# Substitutions in a minibinder against inosine 5'-monophosphate dehydrogenase

The target was inosine 5'-monophosphate dehydrogenase from Symmachiella, possibly a single domain of the enzyme.

Target sequence: MTELPGRLGRLAARDIMTSKLVILRDDEPISTAAATLKEHGITGAPVIDQYNSPIGMLSLSDIIQTVLPEDVETARPAPEVLCGDAAHTWELFEHVADNIETAGDEVVSQRMSRLLVTVADNTPLVEVARVMCDGHWHRVAVVDESGNLCGIVSTMDVLAAMINAADEGS

Starting binder sequence: QLEPFSDLSEEDFSGASFLFTVNYEDGERYIRVRVRYDGNVYDFTFRIDNPTRSDYERIALAAIRALQQ

A model of the two together, with the target as the first chain:
Amino acid sequence: MTELPGRLGRLAARDIMTSKLVILRDDEPISTAAATLKEHGITGAPVIDQYNSPIGMLSLSDIIQTVLPEDVETARPAPEVLCGDAAHTWELFEHVADNIETAGDEVVSQRMSRLLVTVADNTPLVEVARVMCDGHWHRVAVVDESGNLCGIVSTMDVLAAMINAADEGS
Amino acid sequence: QLEPFSDLSEEDFSGASFLFTVNYEDGERYIRVRVRYDGNVYDFTFRIDNPTRSDYERIALAAIRALQQ
């Protein structure tokens, strides 16, 4: 087991995570969920059921789902499904608007991913980073001892922790 | 940026949901998996080093197949 030196070795997921969560409900319309993602400028969020249990994740990619090629009626460039920078996120939301009409009455549970990977809130920073690297995720959800969602760690949160530790050491 | 799992369909998982929690104890990693299936909740524990995305998918498939027996 490799530990990070100094201050970084003392940090856990709860110390670096973003605690203000955007959470979607499984029974809400896709259009409502898309509006929530747009409002917060994010590309995906965890999903809970009526008992507040985490049951999945919905991304803008899940909403966009490719239709058959003969259904393409616009010459508009497809947005890149990539980084979270504002310009790319905005272009993705424009594409989502076209797909919301196609979704009709669909709800989040019908398009969401049903696999949600989380880390415990006391997980050391290095182990959080390993989970993210091993799974190729830019974000991972954090749960408390009761299994309730309590935060999200992004790659930027890990980088910020590294920078803060370096600045304090100088 | 969140990246989804592979193209495994809801049919592959029989409509179940899977909450994986990666835990760390005494230098060892283990994964708790909470499976919601057919109105019930089931908990499994697996010990695995450095699981990839496909490992999580394989665990999900193994869990659901066990519950269908």

All structures and binding outcomes here were computed by structure prediction, and none was measured experimentally.

## F13Y+R36L+E57D

In the starting design, the first reference, binder loop residue F13 rested against target L115, while R36 in strand 2 grazed target I55 and E57 in helix 1 grazed target L115. The predicted interface after F13Y+R36L+E57D was less stable, and the reference was retained. Y13 still met target L115, and L36 and D57 remained marginal, but binder E10 lost its salt bridge to target R114 and binder A60 left target L115. These indirect losses may have contributed, although no single substitution could be blamed.

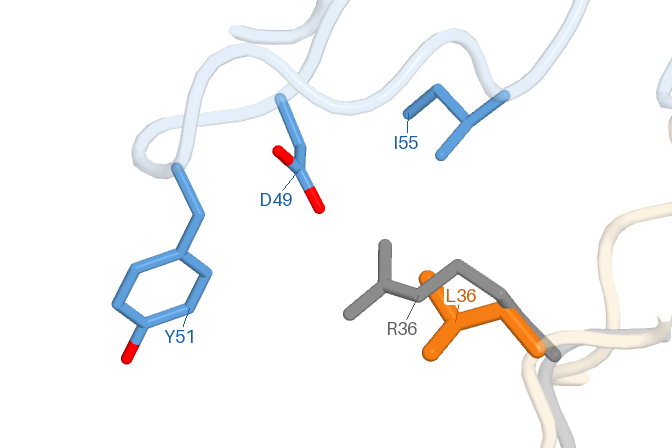
R36L near target D49, Y51 and I55, with the old side chain in gray, the new one in orange and target residues in blue. These views use one predicted model apiece and draw its polar contacts as dashes; the text follows the consensus of the predictions, so the two can differ.

## Y56M

Y56, in the binder's helix 1, lay against target V117 and W137. Relative to the reference, Y56M greatly weakened the predicted association and was discarded. The binder could no longer be placed reliably. Methionine is hydrophobic but flexible, so the result suggested that this patch needed the broad, rigid ring of tyrosine, or possibly its hydroxyl.

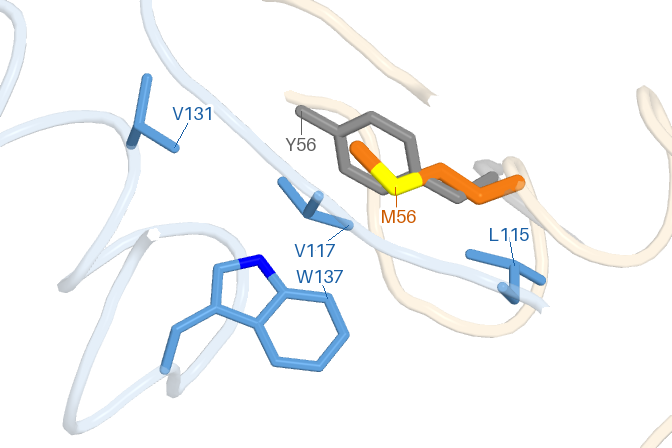
Y56M with target L115, V117, V131 and W137.

## F5L+A16L+F20Y

In the binder's loops, F5 contacted target L115, V117 and W137, and A16 brushed target R114. F20, in strand 1, covered target L115 and V117 while its backbone paired with target L116 and T118. With F5L+A16L+F20Y, the binder was predicted to fall far short of the reference, which stood. No dependable pose emerged. A hydroxyl at position 20 might have been costly to bury, but the other substitutions could equally have been responsible.

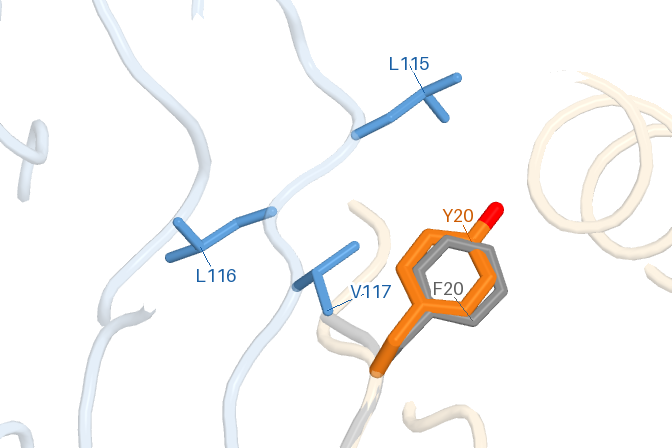
F20Y beside target L115, L116 and V117.

## S17N

Binder S17, early in strand 1, leaned on target I55. The modelled interface after S17N was more stable, and this variant became the reference. N17 kept that contact and added a hydrogen bond to the backbone of target I55. The longer amide side chain probably reached this polar partner more readily than serine did.

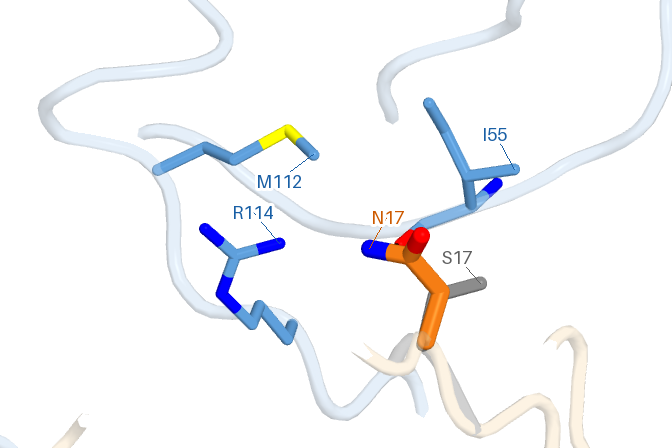
S17N with target I55, M112 and R114.

## E10D+T21I+V22T

Binder loop residue E10 formed a salt bridge with target R114. In strand 1, T21 hydrogen-bonded to target T118 and touched V119, A120 and V143, while binder V22 contacted target V131 and paired with the backbone of T118 and A120. E10D+T21I+V22T left the predicted association essentially unaltered and was not adopted. In a shifted pose, D10 kept the salt bridge and T22 the pairing, whereas I21 lost the hydrogen bond. Renewed contact of binder F5 with target L115, V117 and W137 may have compensated.

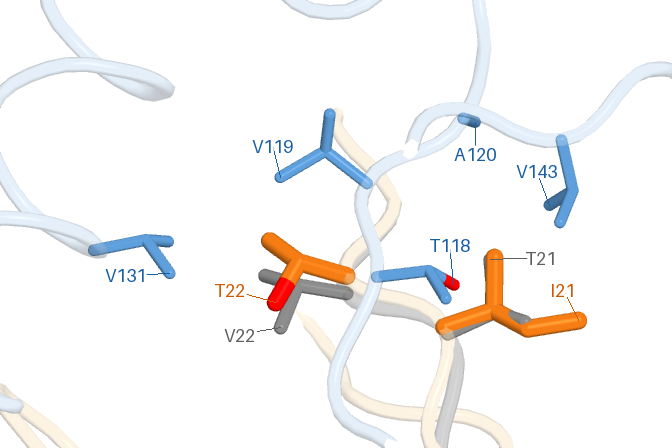
T21I and V22T with target T118, V119, A120, V131 and V143.

## Y24F

Binder Y24, in strand 1, sat against target P124 and E127. The Y24F variant was predicted to perform like the reference, so tyrosine stayed. F24 made the same contacts, implying that the hydroxyl contributed little.

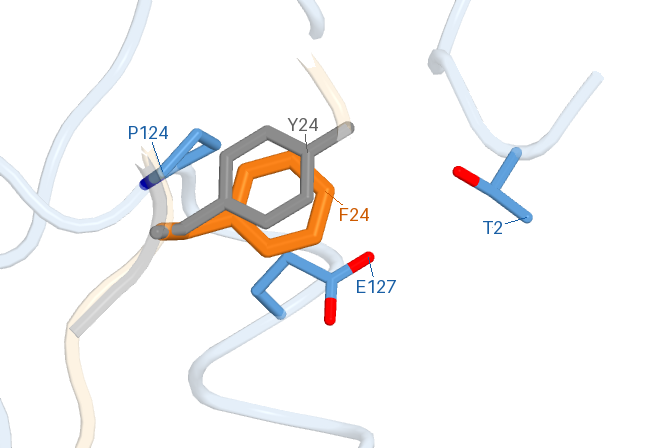
Y24F near target T2, P124 and E127.

## R29I+N50E+A60V

Binder R29, in strand 2, formed a salt bridge with target E127, though close to the like charge of target R130. Binder loop residue N50 touched target D134, and A60 in helix 1 touched target L115. The computed interface after R29I+N50E+A60V was far less stable, and the variant was dropped. The pose moved, I29 retained only packing against target E127, and V60 scarcely reached target L115. E50 gained a salt bridge to target R130, which apparently did not offset the losses, among them binder Y24's contact with target E127.

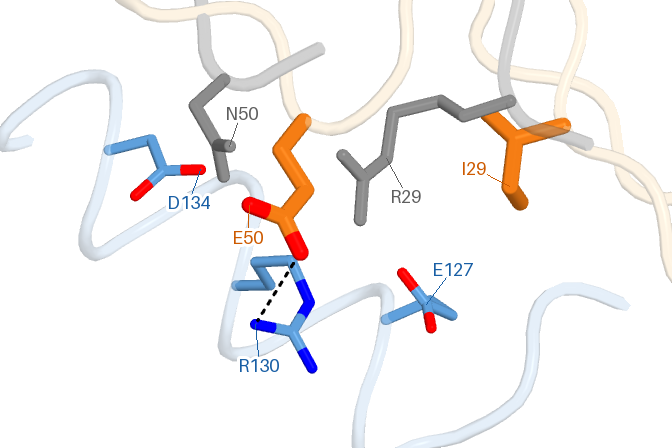
R29I and N50E with target E127, R130 and D134.

## F20L+N50H+R53P

Binder F20 covered target L115 and V117, and binder N50 touched target D134. R53, in the binder's helix 1, lay against target G135 and W137 and hydrogen-bonded to the backbone of G135 and H136. F20L+N50H+R53P strengthened the predicted association and became the new reference.

L20 preserved the strand pairing and the contact with target V117, H50 only skimmed target R130 and D134, and P53 rested on target G135. Binder L19 gained target G147 and binder R34 bonded to the backbone of target S146, while binder E10 and F13 disengaged. Proline may have stabilized the start of the helix, but the contacts did not clearly explain the gain, and no substitution was isolated.

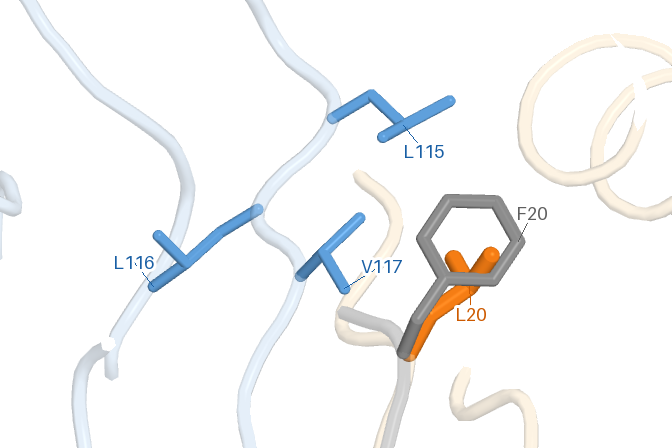
F20L beside target L115, L116 and V117.

## S14Q+L19V+V22P

Binder loop residue S14 had no persistent target contact. In strand 1, L19 touched target P54, L116 and G147, and V22 met target V131 while pairing with T118 and A120. With S14Q+L19V+V22P, the binder was predicted to match the reference, which was kept. Q14 remained free, V19 reached only target P54, and P22, lacking an amide hydrogen, lost the pairing but still met target V131. The restored salt bridge from binder E10 to target R114 may have offset these losses.

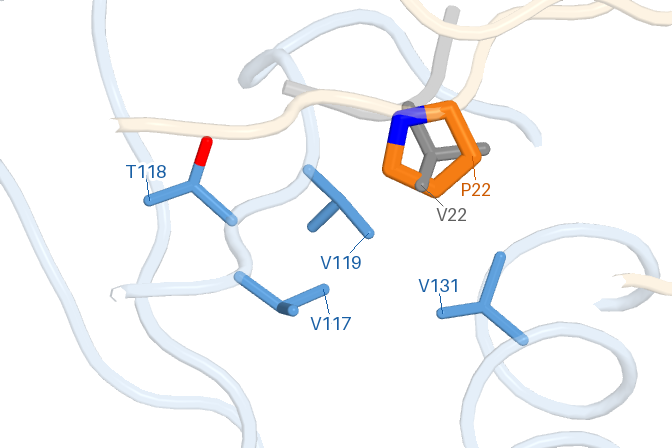
V22P with target V117, T118, V119 and V131.

## Y24G

In the current reference, binder Y24 contacted target M1, P124 and E127. The predicted interface after Y24G was less stable, and the substitution was rejected. G24 hardly reached target E127, and binder T21 lost target V119 and A120. Binder D26 gained a backbone hydrogen bond to target E127 but brought a like charge near it. Since phenylalanine had been tolerated, the ring probably supplied useful packing, and glycine may also have loosened the strand.

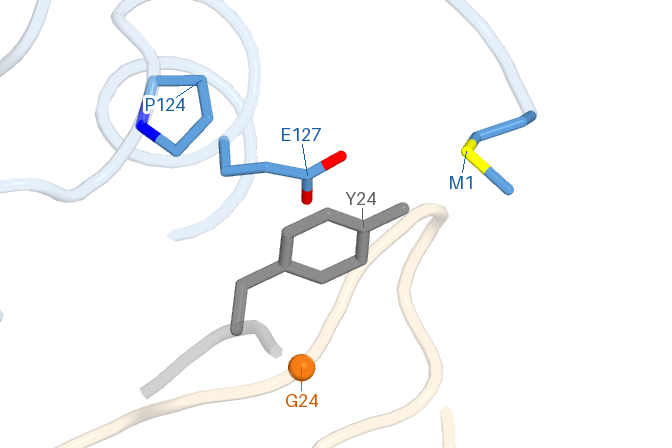
Y24G with target M1, P124 and E127.

## F13L+S14Q+V22P

Binder F13 and S14 now had no lasting target contacts, while binder V22 paired with target T118 and A120 and touched V131. F13L+S14Q+V22P did not appreciably alter the predicted association and was not carried forward. The pose shifted and P22 lost the pairing, but it contacted target V117 and V131. Binder L13 reached target R114 and L115, and binder F5 returned to target L115 and V117, so loop packing may have balanced the missing hydrogen bonds.

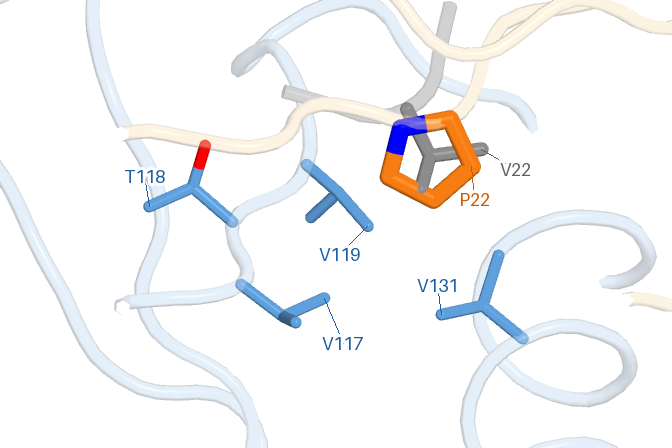
V22P among target V117, T118, V119 and V131.

## L20I+R29I+A60E

Binder L20 contacted target V117 within the paired strand, binder R29 bridged to target E127, and binder A60 grazed target L115. With L20I+R29I+A60E, the binder was predicted to perform far below the reference, which remained in place. I20 kept the pairing and added target L115, I29 lost the salt bridge, and E60 found no stable partner. R29I had now appeared in two strongly unfavorable variants, but both also altered A60, so the lost salt bridge and a larger residue near target L115 were both possible causes.

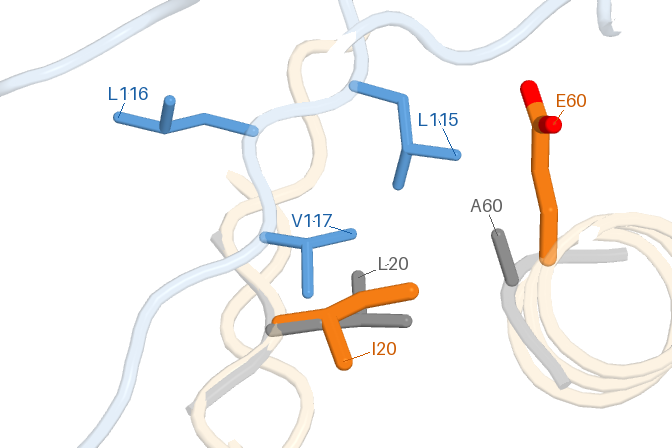
L20I and A60E near target L115, L116 and V117.

## N17E+V22D+Y56L

Binder N17 hydrogen-bonded to the backbone of target I55, binder V22 met target V131, and binder Y56 lay against target V117 and W137. The modelled interface after N17E+V22D+Y56L was much less stable, and the variant was set aside. No reliable placement was obtained. Removing Y56 might have sufficed, given Y56M, although a carboxylate facing target V131 and the loss of the N17 amide could have added to the cost.

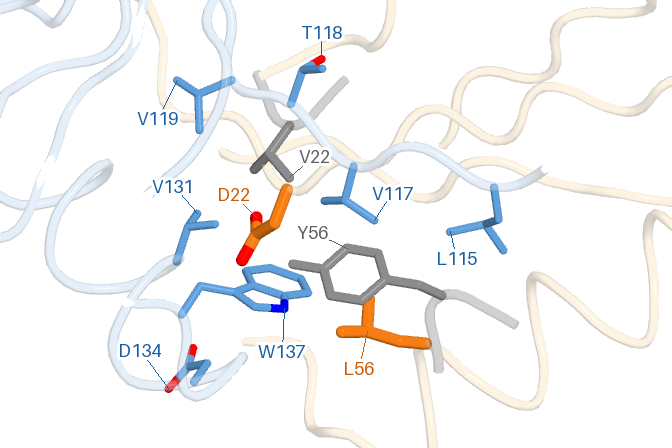
V22D and Y56L, laid onto the reference pose, with target L115, V117, T118, V119, V131, D134 and W137.

## V22P

Binder V22, which touched target V131 and paired with T118 and A120, was next replaced alone. V22P left the predicted association about the same, and valine was retained. P22 kept target V131 but lost the pairing, while binder E10 and F13 regained target R114 and L115, respectively. The pairing at this position therefore seemed dispensable, perhaps because the loop could compensate.

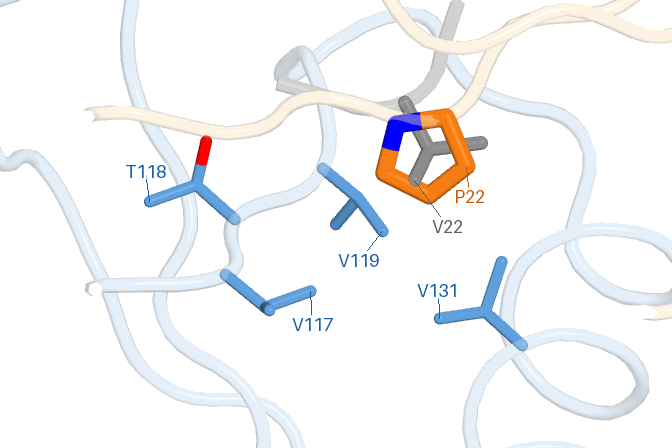
V22P alone, with target V117, T118, V119 and V131.

## N23V

Binder N23, in strand 1, made only glancing contact with target A120. The N23V variant was predicted to perform on a par with the reference and was not taken up. V23 had no consistent target contact, suggesting that this side chain lay outside the working interface.

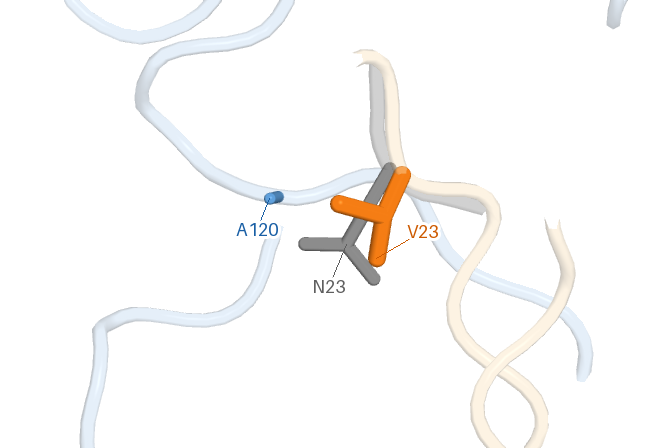
N23V near target A120.

## A16V+R29S+Y56N

Binder A16 brushed target R114, binder R29 bridged to target E127, and binder Y56 covered target V117 and W137. The predicted interface after A16V+R29S+Y56N was far less stable, leaving the reference unchanged. The pose could not be determined with confidence. Asparagine probably could not replace the ring against this hydrophobic patch, though its effect was inseparable from those of the other substitutions.

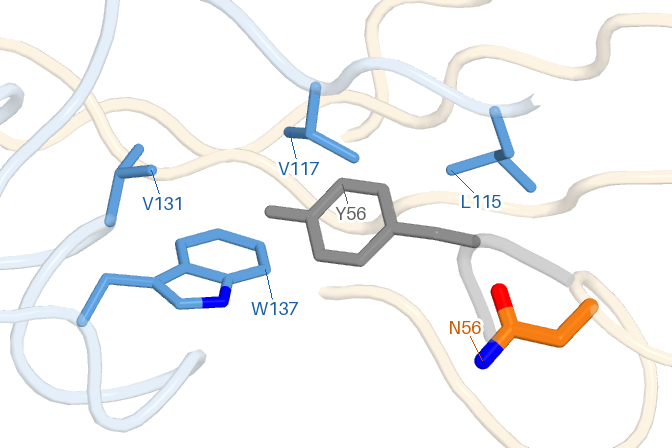
Y56N, laid onto the reference pose, with target L115, V117, V131 and W137.

## The final design and the target's preferences

The best design carried S17N+F20L+N50H+R53P. It had a confidently modelled interface and was predicted to bind far better than the starting design.

Final binder sequence: QLEPFSDLSEEDFSGANFLLTVNYEDGERYIRVRVRYDGNVYDFTFRIDHPTPSDYERIALAAIRALQQ

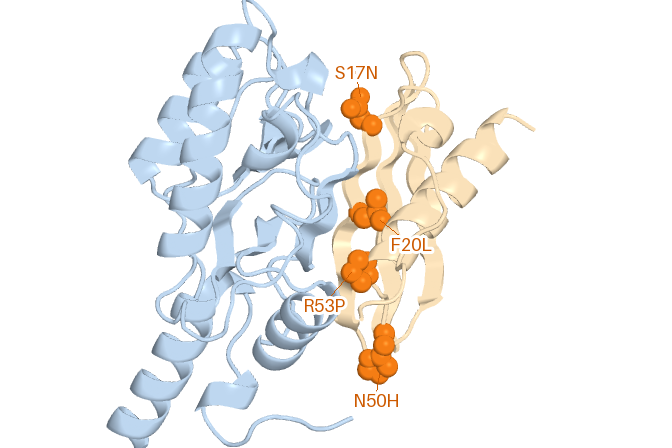
The final complex, with the target in pale blue, the binder in pale orange and side chains that differ from the start as orange spheres.

The predictions favored a binder strand whose backbone, through F18, L20 and V22, paired with target R114, L116, T118 and A120. Along this strand they favored asparagine at 17 for the backbone of target I55, hydrophobic side chains at 18 to 20 for target P54 and L115 to V117, and an aromatic ring at 24 for target P124 and E127. Binder position 22 accepted valine, threonine or proline against target V131, and position 23 tolerated valine. Beyond the strand, the clearest preference was for tyrosine at binder position 56, against target V117 and W137. Binder L20, H50 and P53 were favored only as a set.

The predictions argued against a nonaromatic residue at 56 and glycine at 24. Less certainly, since these changes were never isolated, they argued against removing binder R29 opposite target E127 or enlarging binder A60 beside target L115.